Engineer: The target is a cyclic-phosphate processing Receiver domain-containing protein from Actinomycetes, possibly just one domain of it: MTTVLIDDLRSFLDGRTAEVARTSAAGIVLLTGHRDRRIEELWLDHDLGGEDTIWPVVEVLERAAFAGHPYDIGVVNVHSANPVGAAKMVQALRHWSYRVRVVTGTAEVGMA

The starting design is a 76-residue minibinder: SELAKLVSPKELDEVMEEYDKAEGKEEEVIFKVLKKKMPNLSDKELQEIVDESGGPPKPPFYWFLGQSLEKAKELQ

A model of the two together, with the target as the first chain:
Amino acid sequence: MTTVLIDDLRSFLDGRTAEVARTSAAGIVLLTGHRDRRIEELWLDHDLGGEDTIWPVVEVLERAAFAGHPYDIGVVNVHSANPVGAAKMVQALRHWSYRVRVVTGTAEVGMA
Amino acid sequence: SELAKLVSPKELDEVMEEYDKAEGKEEEVIFKVLKKKMPNLSDKELQEIVDESGGPPKPPFYWFLGQSLEKAKELQ
Repeated sequence: MTTVLIDDLRSFLDGRTAEVARTSAAGIVLLTGHRDRRIEELWLDHDLGGEDTIWPVVEVLERAAFAGHPYDIGVVNVHSANPVGAAKMVQALRHWSYRVRVVTGTAEVGMA
Repeated sequence: SELAKLVSPKELDEVMEEYDKAEGKEEEVIFKVLKKKMPNLSDKELQEIVDESGGPPKPPFYWFLGQSLEKAKELQ
């Protein structure tokens, strides 16, 4: 029952247990540490502060799928206020057959 | 996937580095890989594949390469 959140500022408002990364580099470390374990929910924000974005993380997911060994992820929840970035993430991840949901509210993740 | 048989991990790393530095020539990087891996397709066929997926803005590397290789395989 592993939930991973990659978001520079926000956290789960309901206090659920999650592994949290605040940068793309930290997100890659978290993600690759779960290479052999299922991630039930992966929550991704596009903009991670300054010039940092989620794209290095998305590339790790894409490379794994390209190699024929995608990450075992129950669902990728894209929760970004950047509609262009979110759309590009969804397109890329769905191309590689990851299950992707777009989250459009702040009911679950926010600034506590 | 069948794509892993076409492009080795070492080749992927090299092409991705070239792609990241291409500064608007990303389509030429992808075209070169396709021509190397699909020598039986004409330059016109390969260029059409690249034109369909490319553009500004720069597409994500693995998506562009993967989609282009899949389209090229369909033509063979």

Where do they meet?

Analyst: On a mostly helical face of the target. Binder leucines L3, L12, L65 and L69 gather around target F66. Binder Y62 lies against target E59, E62, R63 and F66, while binder D13 forms a salt bridge with that same R63. Binder W63 rests on target Q91 and H95. These structures and all the outcomes come from comparing computed predictions, not from measurement.

Engineer: Is Q67→L an upgrade over the starting design for binding?

Analyst: No, it is predicted to be a large downgrade. Binder Q67, in helix 5, rests against target H95. With leucine there, the binder has no reliable placement on the target. Leucine is similar in size but lacks the amide, so this position may need a polar end.

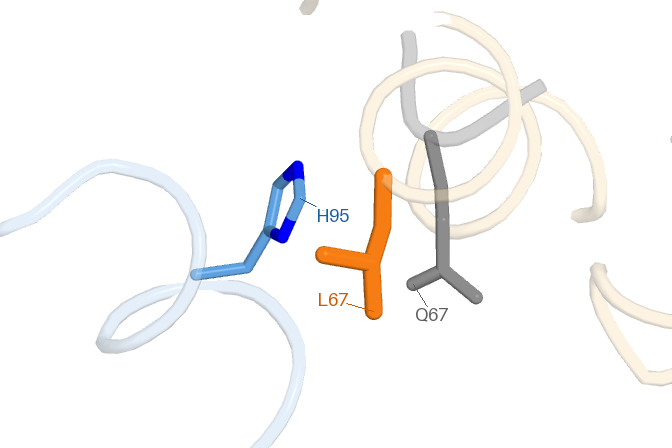
Q67→L beside target H95, overlaid on the earlier design's pose, with the old side chain gray, the new one orange and the target's residues blue. These views use one predicted model apiece and draw its polar contacts as dashes; the text goes by what most predictions agree on, which may be fewer bonds.

Engineer: Is W63→L deleterious to binding?

Analyst: No, it is predicted to be advantageous, and it carries forward. In helix 5, the leucine keeps tryptophan's contacts with target Q91 and H95, adds target A92 and makes a backbone hydrogen bond to target E62. A less bulky side chain may let the helix settle closer.

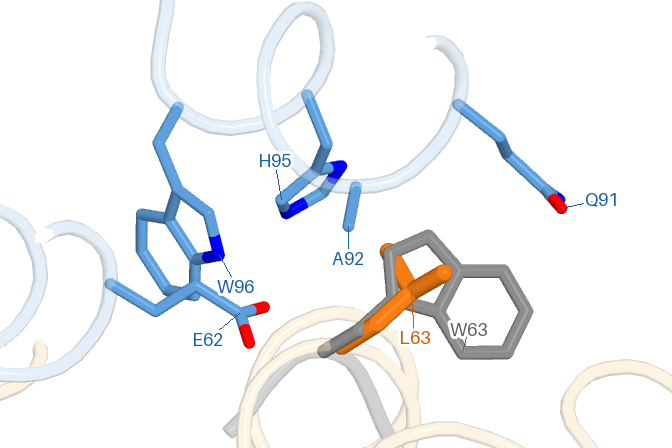
W63→L among target E62, Q91, A92, H95 and W96.

Engineer: Is the binder improved by A4→Y?

Analyst: It appears not; predicted binding worsens. Both residues touch target A67 from helix 1, but with tyrosine, binder S1 loses its hydrogen bond to the backbone of target F66. The large ring probably nudges the start of the chain aside.

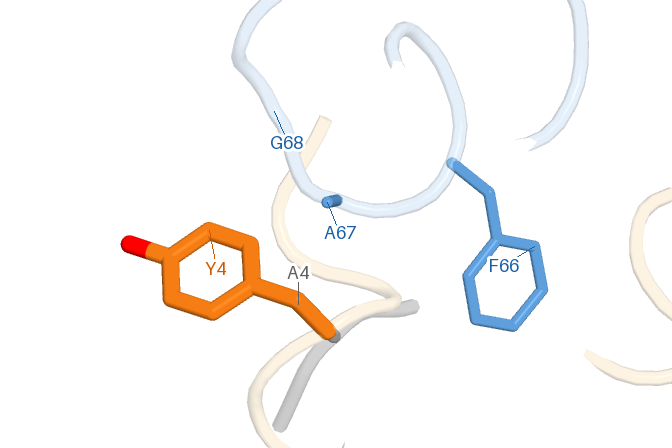
A4→Y near target F66, A67 and G68.

Engineer: Would A4→L with Y62→T bind any differently from the best design so far?

Analyst: Yes, far more weakly, by prediction. Binder A4 touches target A67, while Y62, in helix 5, spans target E59, E62, R63 and F66 and hydrogen-bonds to the arginine. The variant finds no dependable position. Threonine's short reach is a plausible cause, but the two changes are not separated.

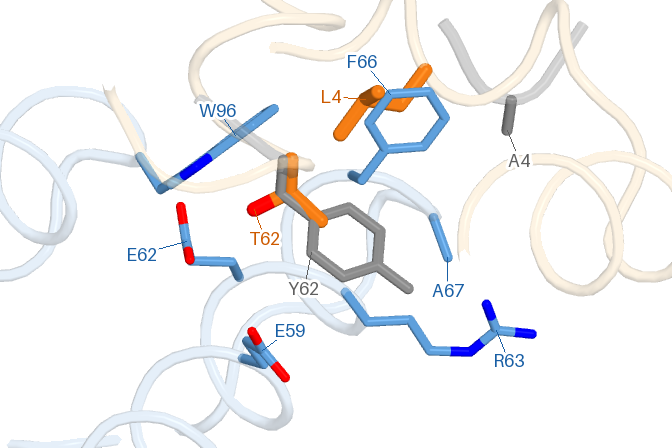
A4→L and Y62→T overlaid on the earlier pose, with target E59, E62, R63, F66 and A67.

Engineer: Is E70→K an upgrade?

Analyst: No, it is a predicted downgrade. In the best design so far, binder E70 in helix 5 hydrogen-bonds to target H95. Lysine only leans against that ring. A carboxylate can accept a hydrogen bond from histidine and a charged amine cannot, which may explain the loss.

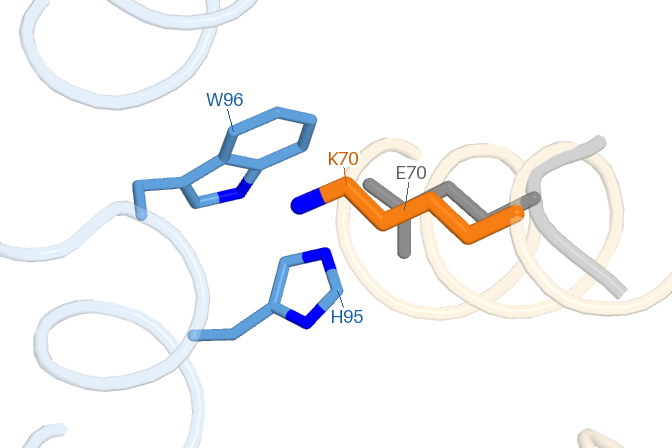
E70→K beside target H95 and W96.

Engineer: Is Y62→D deleterious?

Analyst: Yes, severely so in the prediction. The binder's tyrosine covers target E59, E62, R63 and F66, and with aspartate no convincing complex emerges. This single change suggests the ring matters, although placing a negative charge near the target's glutamates could also hurt.

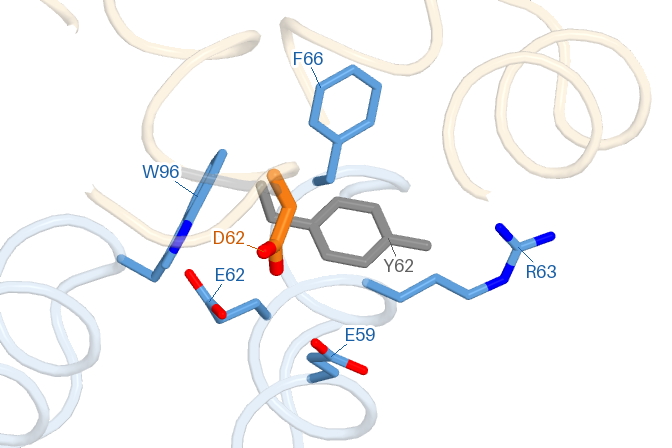
Y62→D overlaid on the earlier pose, with target E59, E62, R63, F66 and W96.

Engineer: Is the binder improved by L3→Y with Y62→H?

Analyst: It appears not; computed binding worsens greatly. Binder L3, in helix 1, normally nestles against target F66 and W96, and the variant's placement is uncertain. Tyrosine might crowd those rings, and histidine might be too small to replace binder Y62. Either or both could be responsible.

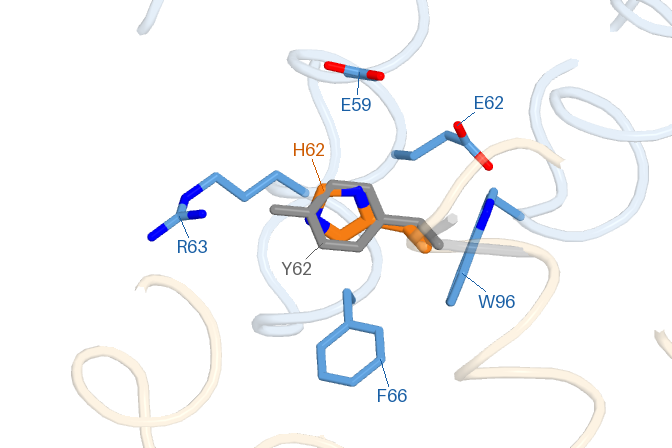
Y62→H among target E59, E62, R63, F66 and W96.

Engineer: Would D13→Y make a difference to binding?

Analyst: Yes, it is expected to be much weaker. Binder D13, in helix 2, pairs with target R63. Tyrosine cannot form that salt bridge, and the binder no longer docks in a well-defined way. The lost charge is a likely reason, perhaps along with the added bulk.

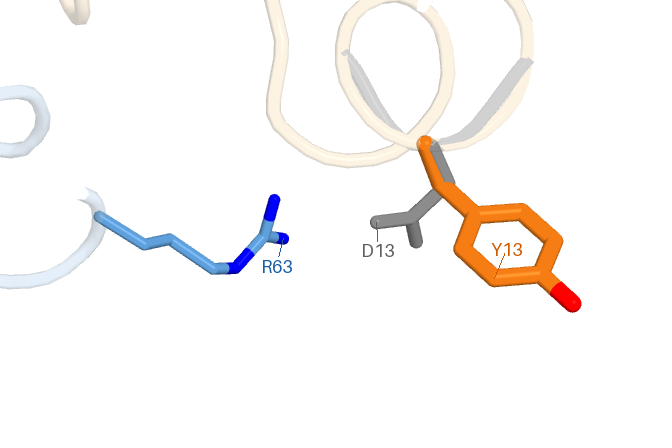
D13→Y overlaid on the earlier pose, beside target R63.

Engineer: Is G66→S an upgrade over the best design so far?

Analyst: No, it is modelled as a downgrade. Binder G66, in helix 5, only grazes target F66, H95 and W96. Serine hydrogen-bonds to H95 and presses on W96, but binder Q67 loses its contact with H95. The helix seems to pass so close here that even a small side chain disturbs its neighbors.

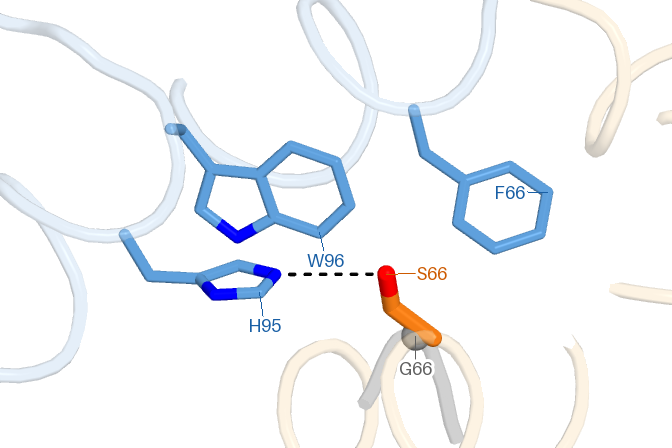
G66→S against target F66, H95 and W96.

Engineer: Is L63→F with L65→R deleterious?

Analyst: Yes, the predicted harm is large. Binder L63 fits against target Q91, A92 and H95, and L65, on the same helix, against target F66. The variant has no trustworthy binding geometry. Phenylalanine may be too bulky, and arginine brings charge into a hydrophobic cluster, but their shares are unknown.

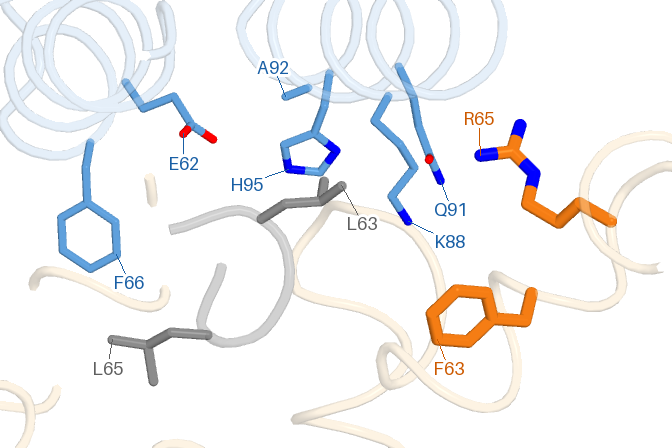
L63→F and L65→R overlaid on the earlier pose, with target E62, F66, Q91, A92 and H95.

Engineer: Is the binder improved by L63→S with E70→K?

Analyst: It appears not; predicted binding falls sharply. Serine keeps the backbone hydrogen bond to target E62 and adds another bond to it, but gives up the packing against target Q91, A92 and H95. Binder K70 hardly reaches H95, where E70 makes a hydrogen bond. Since E70→K alone costs less, the lost packing probably adds to the damage.

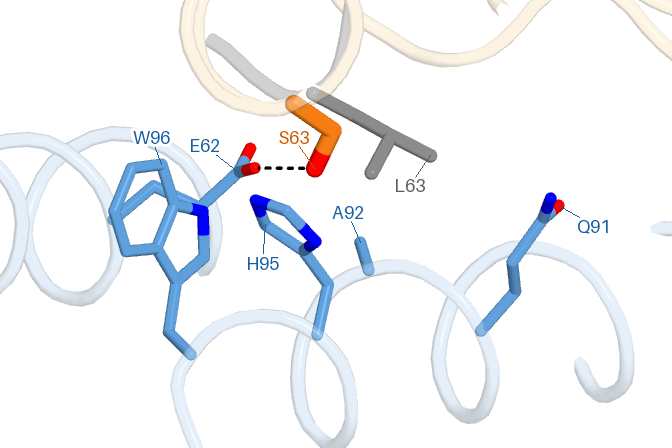
L63→S among target E62, Q91, A92, H95 and W96.

Engineer: Would L12→D alter how the binder holds the target?

Analyst: Yes, it is predicted to hold far more weakly. From helix 2, binder L12 joins the leucines around target F66, and with aspartate there is no settled arrangement. Burying a carboxylate against an aromatic ring is costly, which likely disrupts the cluster.

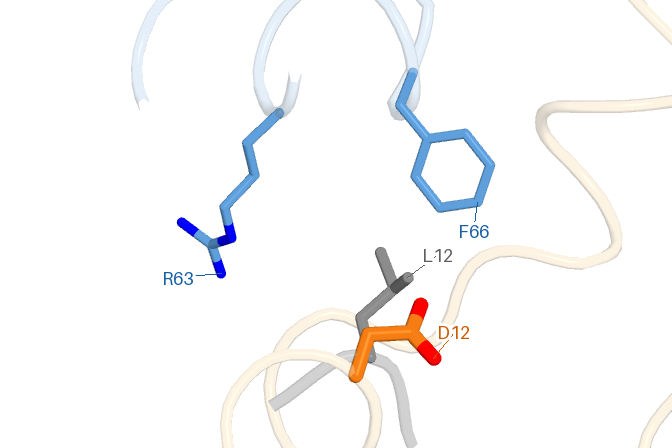
L12→D near target R63 and F66.

Engineer: Is L63→W with S68→G an upgrade?

Analyst: No, it is a large predicted downgrade. Tryptophan retains the backbone bond to target E62 and touches target Q91 and H95, but misses A92. Binder position 68 has no consistent target contact with either residue. Glycine could loosen helix 5 and compound tryptophan's disadvantage, though the contacts don't show that.

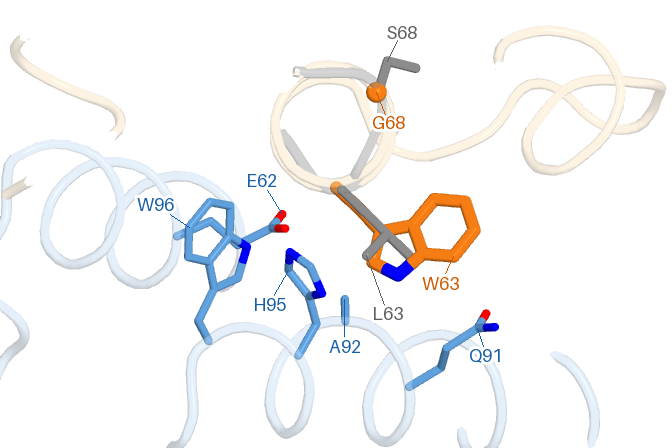
L63→W and S68→G with target E62, Q91, A92, H95 and W96.

Engineer: Is P60→S deleterious?

Analyst: No, it is computed to be advantageous, and it joins L63 in the best design so far. Binder P60, in a loop before helix 5, touches target W55 and K88. Serine keeps W55, lets go of K88 and hydrogen-bonds to target E62. Proline has no hydrogen-bond donor, so supplying one to that carboxylate plausibly accounts for the gain.

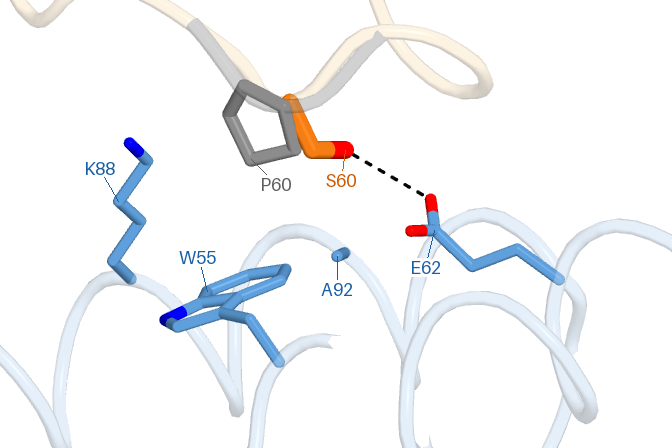
P60→S near target W55, E62, K88 and A92.

Engineer: Is the binder improved by M16→K with L63→E?

Analyst: It appears so; predicted binding improves, and both changes carry forward. In helix 2, binder K16 keeps methionine's packing against target E59 and adds a salt bridge to it. Binder L63 by now touches target Q91 and H95. Glutamate covers both, reaches target A92 and hydrogen-bonds to Q91.

There are costs. Binder E63 lacks the backbone bond to target E62 and sits near its like charge. Binder E70 loses its hydrogen bond to target H95, and binder Y62 loses its bond to target R63 while gaining contact with target W96. The new interactions seem to outweigh the losses, but neither change can be credited alone.

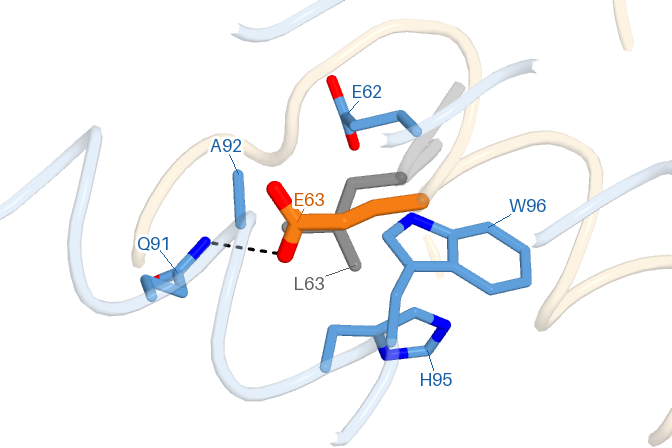
L63→E among target E62, Q91, A92, H95 and W96.

Engineer: Would L12→Y with Y62→K bind any differently from that design?

Analyst: Yes, much more weakly, according to the prediction. Binder L12 rests on target F66, and binder Y62 now lies across target E59, E62, R63 and W96. The variant cannot be placed with confidence. Tyrosine may overfill the leucine's space, and lysine lacks a broad, flat face, so either could contribute.

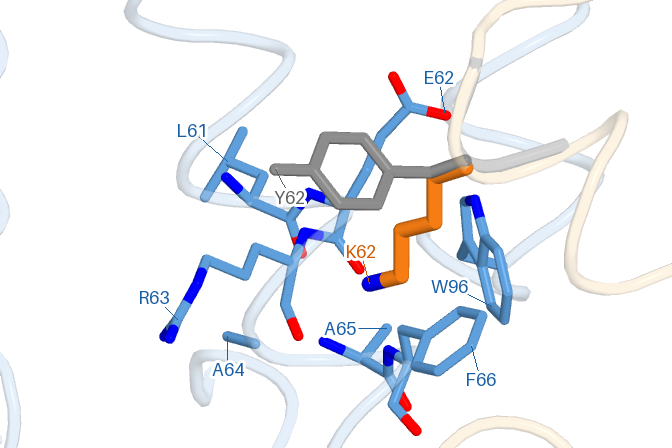
Y62→K with target residues including E62, R63, F66 and W96.

Engineer: Is K10→E with Q67→K an upgrade?

Analyst: No, it is predicted to be a sideways move, and neither change is kept. Binder position 10, in helix 2, makes no lasting target contact before or after. Binder K67 lies against target H95 as glutamine does. Set beside Q67→L, this suggests a long side chain with a polar tip suits the spot, though the surrounding sequence differs.

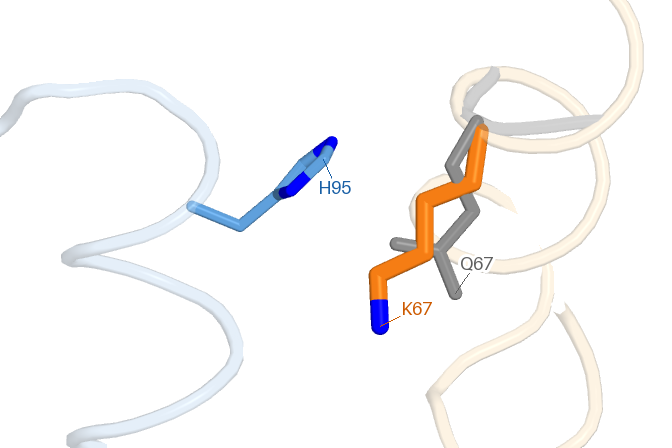
Q67→K beside target H95.

Engineer: Which design is best overall?

Analyst: The one carrying M16→K, P60→S and W63→E relative to the start. It is predicted to bind far better than the starting design, with a confidently modelled interface: SELAKLVSPKELDEVKEEYDKAEGKEEEVIFKVLKKKMPNLSDKELQEIVDESGGPPKPSFYEFLGQSLEKAKELQ

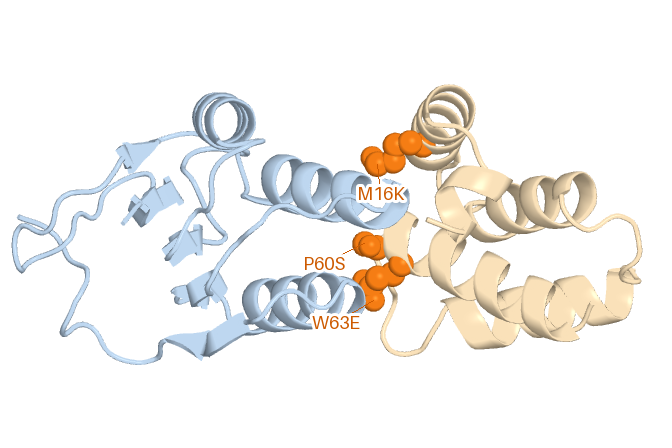
The final complex, with the target pale blue, the binder pale orange and the side chains that differ from the start as orange spheres.

Engineer: What does this target want from a binder?

Analyst: The predictions favor a hydrophobic cluster around target F66, supplied by binder L3, V7, L12, L65 and L69, with binder Y62 lying across the adjoining surface. Every variant that replaces that tyrosine fares far worse.

Around this core, they favor matched polar partners: binder D13 for target R63, and a donor such as binder S60 for target E62. Binder K16 facing target E59 and binder E63 facing target Q91 are favored as a pair. Binder position 63 seems to suit a medium-length side chain that can pack along target Q91, A92 and H95, and position 67 a long, polar one.

They argue against putting charge into the leucine cluster, enlarging binder A4 or G66, and replacing binder E70 with lysine. An added hydrogen bond is no guarantee of better predicted binding when existing packing is lost along the way.